Designing an antibody Fv against a bacterial acyl carrier protein

Target sequence (residues carry no prefix): MMSLEQVFANALGIELATVNDALAYNSIPQWDSVAHMGLIAQLEDAYGMLLDTDDIIDMSSVGKAREILAKYDVVL

Starting Fv (heavy chain H: and light chain L:, each numbered sequentially): VH: EVQLVESGGGLVQPGGSLRLSCAASGFTYNYYTLHWVRQAPGKGLEWVASISSVTGRTSYADSVKGRFTISADTSKNTAYLQMNSLRAEDTAVYYCAREERFLLEINGVPHVEMRVYWGQGTLVTVSS VL: DIQMTQSPSSLSASVGDRVTITCRASQSIRSNLAWYQQKPGKAPKLLIYSASSLASGVPSRFSGSRSGTDFTLTISSLQPEDFATYYCQQYSTYPQTFGQGTKVEIK

All structures here are models, and every effect on binding is computed from them, with no experimental test.

1. Together, H:T55N in CDR-H2 and H:L103K in CDR-H3 seem to hurt predicted binding relative to the start. H:Thr55 rests against Gln42 and hydrogen-bonds to Asp45, whereas asparagine merely touches Asp45. H:Leu103 lies against Tyr25, Ser33, His36 and Met37; lysine loses Ser33 and brings a charge to a largely nonpolar patch. L:Asn32 also loses its hydrogen bond to the Leu50 backbone. Either mutation could be responsible.

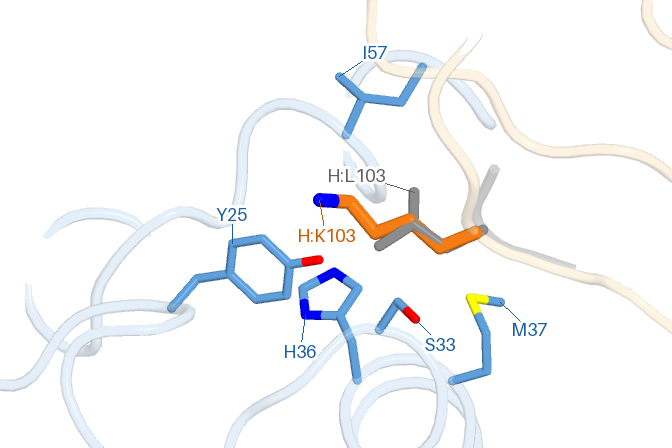
H:L103K beside Tyr25, Ser33, His36 and Met37, with the old side chain gray, the new one orange and target residues blue. These views use one predicted model apiece and draw its polar contacts as dashes; a bond that most other predictions lack is treated as absent in the text.

2. Predicted binding is impaired under H:V54F in CDR-H2 with L:S31L in CDR-L1. H:Val54 fits against Ala41 and Gln42 on a target helix, while phenylalanine trades Gln42 for Gly38. The ring may be too large to sit as valine does. L:Leu31 grazes Asp52, as serine did, and also Asp54, an acidic setting with little to offer a hydrocarbon.

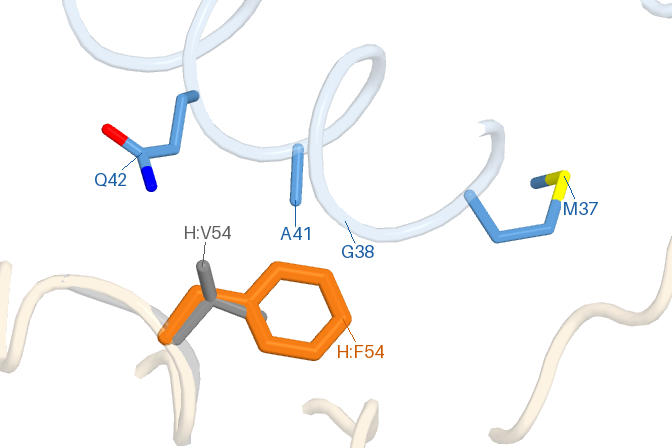
H:V54F with Gly38, Ala41 and Gln42.

3. The H:N30D mutant, altered in CDR-H1, is predicted to bind about as strongly as the best design so far, still the starting Fv. Neither asparagine nor aspartate makes lasting contact with the target, which probably explains why the added charge is tolerated. The mutation is not kept.

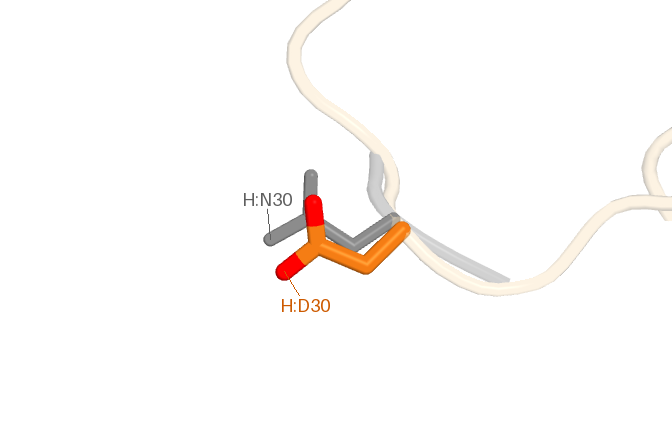
H:N30D, with no target residue near enough to be drawn.

4. Combining H:Y31S in CDR-H1 with H:L103E seems, in the model, to hurt binding. H:Tyr31 covers Val34 and Gly38, but the small serine only brushes Met37 and Gly38. Glutamate at H:103 retains Met37 and gives up Tyr25, Ser33 and His36. Both mutations remove nonpolar packing, a likely cause, though their shares cannot be separated.

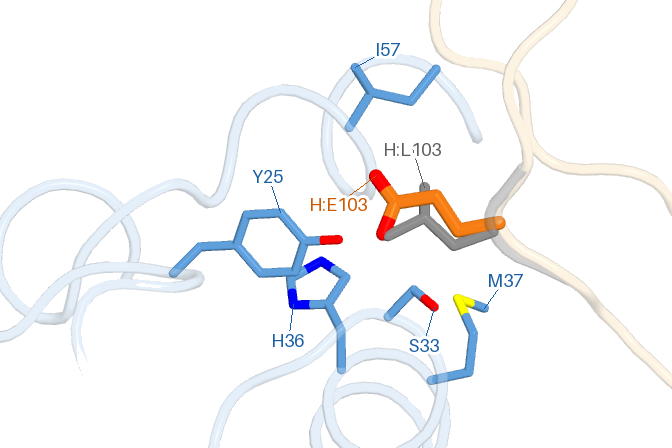
H:L103E with Tyr25, Ser33, His36 and Met37.

5. With H:S52R in CDR-H2 and H:H111Y in CDR-H3, predicted binding is improved. H:Ser52 has no stable contact. The longer arginine lies along Ala41 and Asp45, hydrogen-bonds to the Ala41 backbone, and forms salt bridges with Glu44 and Asp45, matching the acidic end of this helix. H:111 only skims Ile57, before and after. The contacts point to arginine without isolating its effect, and both mutations are carried forward.

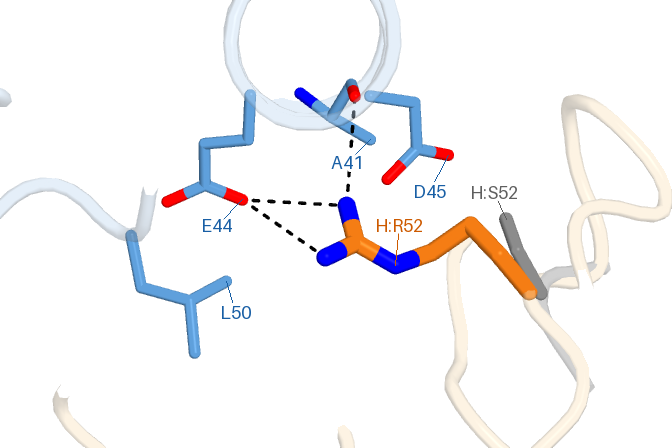
H:S52R with Ala41, Glu44 and Asp45.

6. The mutant with H:R101N and H:L103Y, both in CDR-H3, is expected to bind less strongly than the best design so far. H:Arg101 forms a salt bridge with Glu44, which the short, neutral asparagine cannot replace; it just reaches Met37. Tyrosine keeps the partners of H:Leu103. Elsewhere L:Tyr94 gains Leu50, but H:Arg52 loses some contact and L:Asn32 loses its backbone hydrogen bond. The missing salt bridge is a plausible cause, although the bulkier tyrosine may contribute.

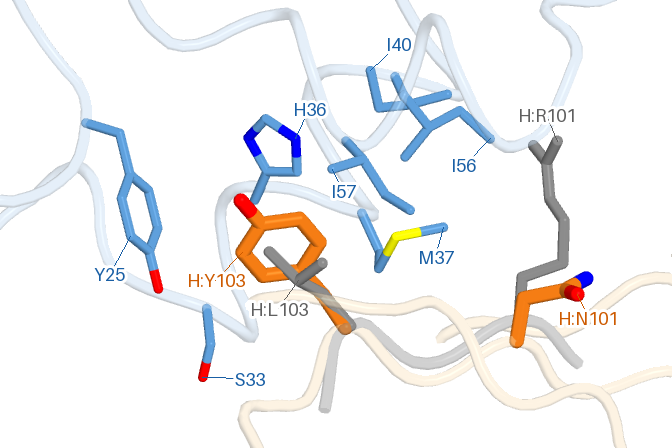
H:L103Y and H:R101N with Tyr25, His36, Met37 and Ile40.

7. H:R57K in CDR-H2 seems to help predicted binding. Arginine and lysine both lie against Asp45 and hydrogen-bond to its backbone, and both keep a positive charge near this acid. The visible gain is elsewhere, as L:Tyr94 in CDR-L3 settles against Leu50 in a target loop. Local contacts therefore do not explain the result. This mutant becomes the best design so far.

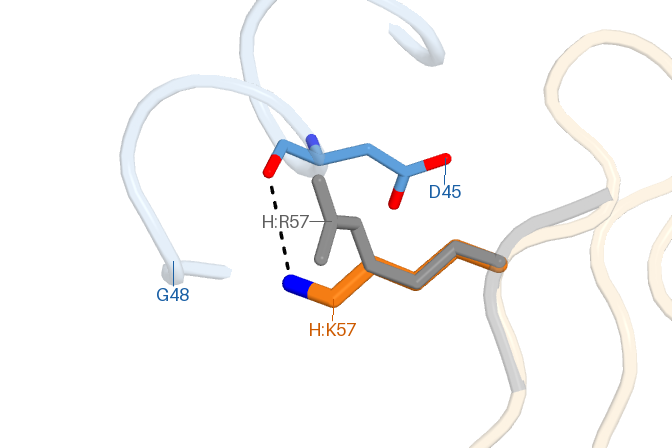
H:R57K with Asp45 and Gly48.

8. Modelled binding is impaired by H:V112S in CDR-H3. Valine nestles against Thr53, Ile56 and Ile57, while serine retains only Ile57. Since this is the sole mutation, the loss belongs to this position. The likely reason is that a small hydroxyl side chain cannot cover this hydrophobic helical surface as valine's methyl groups do.

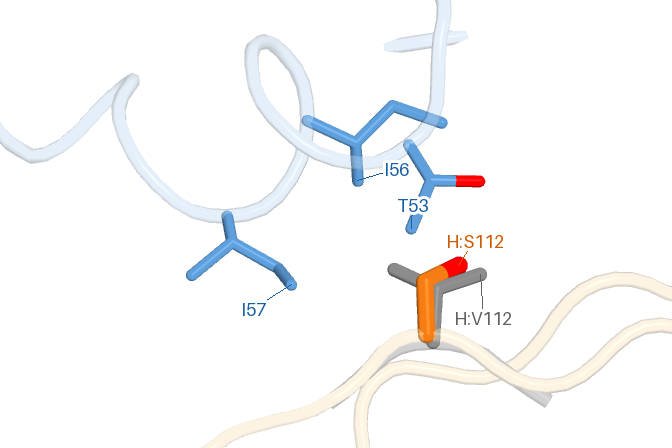
H:V112S with Thr53, Ile56 and Ile57.

9. The mutant pairing H:L103V with L:I29F in CDR-L1 is predicted to bind more weakly than the best design so far. The shorter valine keeps Met37 and picks up Ile57, but leaves Tyr25, Ser33 and His36. L:29 stays off the target, yet its neighbor L:Arg30 exchanges a hydrogen bond to the Lys71 backbone for salt bridges with Asp52 and Asp55. L:Ser50 loses its hydrogen bond to Thr53. Hydrophobicity alone may not suffice at H:103, though the light-chain changes could also matter.

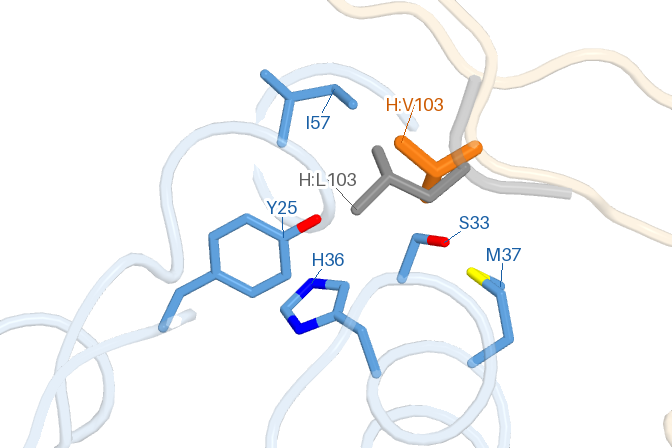
H:L103V with Tyr25, His36, Met37 and Ile57.

10. H:Y31I together with L:Q96F in CDR-L3 appears, by prediction, to help binding. Isoleucine keeps tyrosine's contacts with Val34 and Gly38 and adds Met37. Phenylalanine presses against Leu50, which glutamine hardly reached. H:Tyr29 also gains Val34 and H:Val54 gains Ala41, while L:Arg30 and L:Asn32 lose hydrogen bonds to the target backbone. Better nonpolar packing probably outweighs those losses, and both mutations are kept.

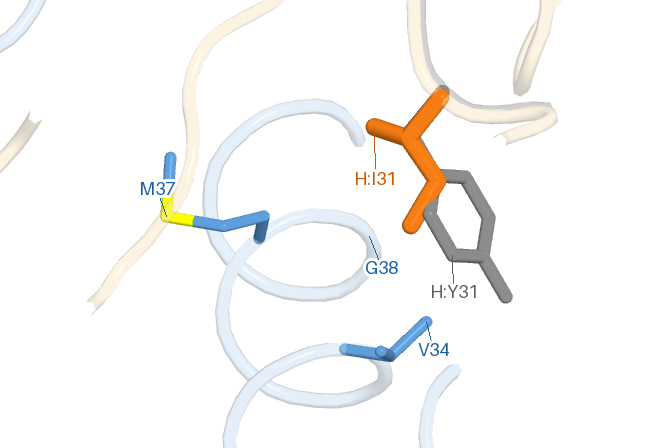
H:Y31I with Val34, Met37 and Gly38.

11. Predicted binding is preserved under H:R52P with L:R30Q. Proline gives up all of H:Arg52's contacts. Glutamine loses L:Arg30's salt bridges with Asp52 and Asp55, but touches Asp52 and still hydrogen-bonds to Tyr72. H:Thr55 also loses its hydrogen bond to Asp45. Compensation may come from H:Lys57, now salt-bridged to Asp45, and from a new hydrogen bond between the L:Ser31 backbone and Asp52. Neither mutation is adopted.

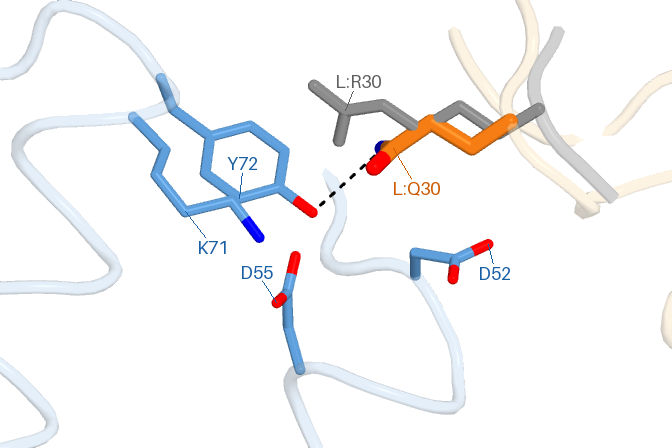
L:R30Q with Asp52, Asp55 and Tyr72.

12. The mutant carrying H:I31L and L:F96I is expected to bind about as well as the best design so far, which stays in place. Leucine covers Val34, Met37 and Gly38 just as isoleucine does. At L:96, isoleucine no longer holds Leu50, so that contact appears dispensable here. Elsewhere, H:Arg101 gains Met37 and H:Val54 loses Ala41.

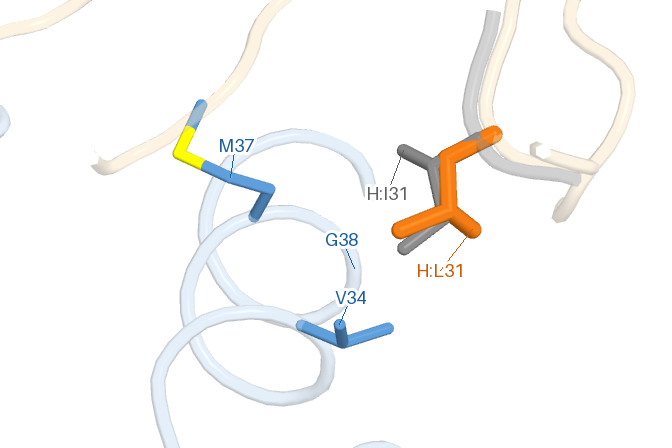
H:I31L with Val34, Met37 and Gly38.

13. H:R52L with H:F102L in CDR-H3 seems not to matter for predicted binding, and neither is kept. Leucine at H:52 retains Ala41 but cannot form salt bridges with Glu44 and Asp45. H:102 only grazes Met37 in either form. As mutant 11 also suggests, H:Arg52 is replaceable by this stage, perhaps because H:Arg101 and H:Lys57 supply positive charge near the same acids.

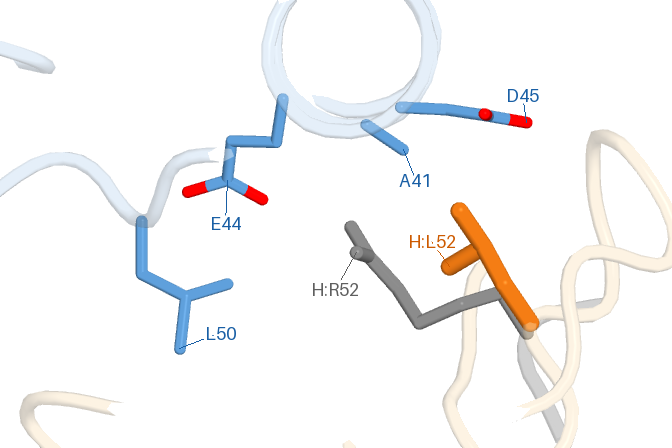
H:R52L with Ala41, Glu44 and Asp45.

14. Under H:V54Y with H:Y111W, computed binding is impaired. Tyrosine keeps Gln42, reaches Gly38 and hydrogen-bonds to the Ala11 backbone, but abandons Ala41. Tryptophan at H:111 remains at the fringe of Ile57, and H:Arg101 gains Met37. Together with mutant 2, this suggests that an aromatic ring fits poorly at H:54, although neither mutant tests it alone.

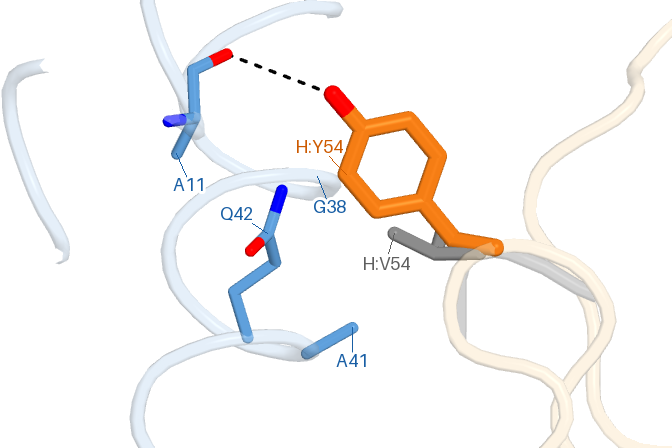
H:V54Y with Ala11, Gly38, Ala41 and Gln42.

15. The mutant with H:Y111T and L:T93S in CDR-L3 is predicted to bind about as strongly as the best design so far. Before and after, H:111 only skims Ile57 and L:93 only skims Leu50. Such marginal contact probably explains why smaller side chains are tolerated. Neither mutation is retained.

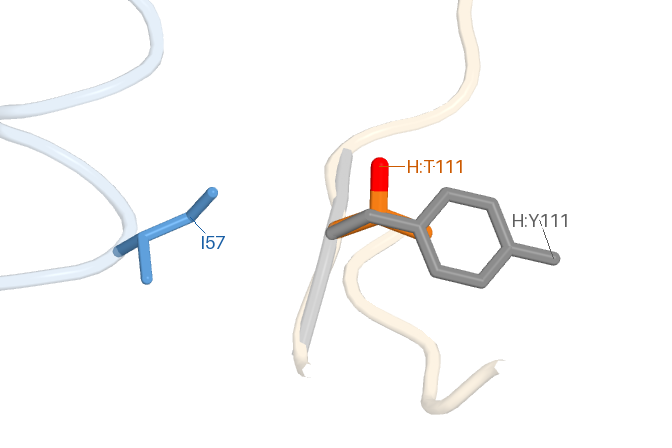
H:Y111T with Ile57.

The best design overall is mutant 10, which carries H:Y31I, H:S52R, H:R57K, H:H111Y and L:Q96F. It is predicted to bind far better than the start, and its interface is modelled with confidence.

Final sequence: VH: EVQLVESGGGLVQPGGSLRLSCAASGFTYNIYTLHWVRQAPGKGLEWVASIRSVTGKTSYADSVKGRFTISADTSKNTAYLQMNSLRAEDTAVYYCAREERFLLEINGVPYVEMRVYWGQGTLVTVSS VL: DIQMTQSPSSLSASVGDRVTITCRASQSIRSNLAWYQQKPGKAPKLLIYSASSLASGVPSRFSGSRSGTDFTLTISSLQPEDFATYYCQQYSTYPFTFGQGTKVEIK

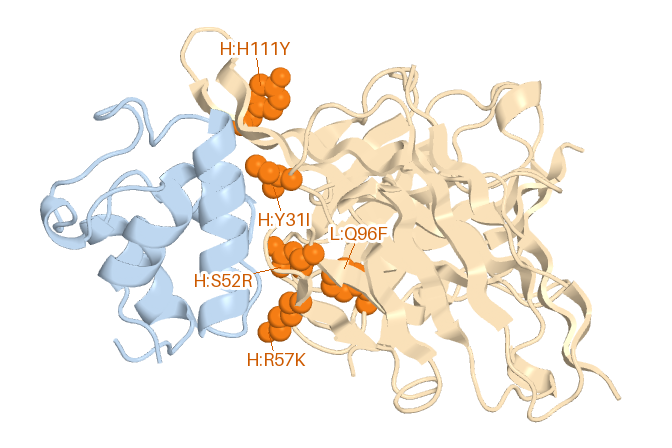
The final complex, with the target pale blue, the binder pale orange and side chains that differ from the start as orange spheres.

The predictions favor well-fitted nonpolar side chains on the target's helices. The clearest case is H:Val112 against Thr53, Ile56 and Ile57. They also favor leucine at H:103 against Tyr25, Ser33, His36 and Met37, isoleucine or leucine at H:31 over Val34, Met37 and Gly38, and a compact valine at H:54 against Ala41 and Gln42.

Near Glu44 and Asp45, the models favor positive charge and hydrogen bonding, supplied by H:Arg101, H:Lys57, H:Thr55 and the replaceable H:Arg52. In the light chain, L:Tyr94 and L:Phe96 cover Leu50, L:Ser50 hydrogen-bonds to Thr53, and L:Arg30 meets Asp52, Asp55 and Tyr72, although L:30 and L:96 tolerate substitution.

The predictions argue most directly against a small polar residue at H:112. With less certainty, because these mutations came in pairs, they discourage charged or shorter side chains at H:103, serine at H:31, aromatic rings at H:54 and removing the charge at H:101.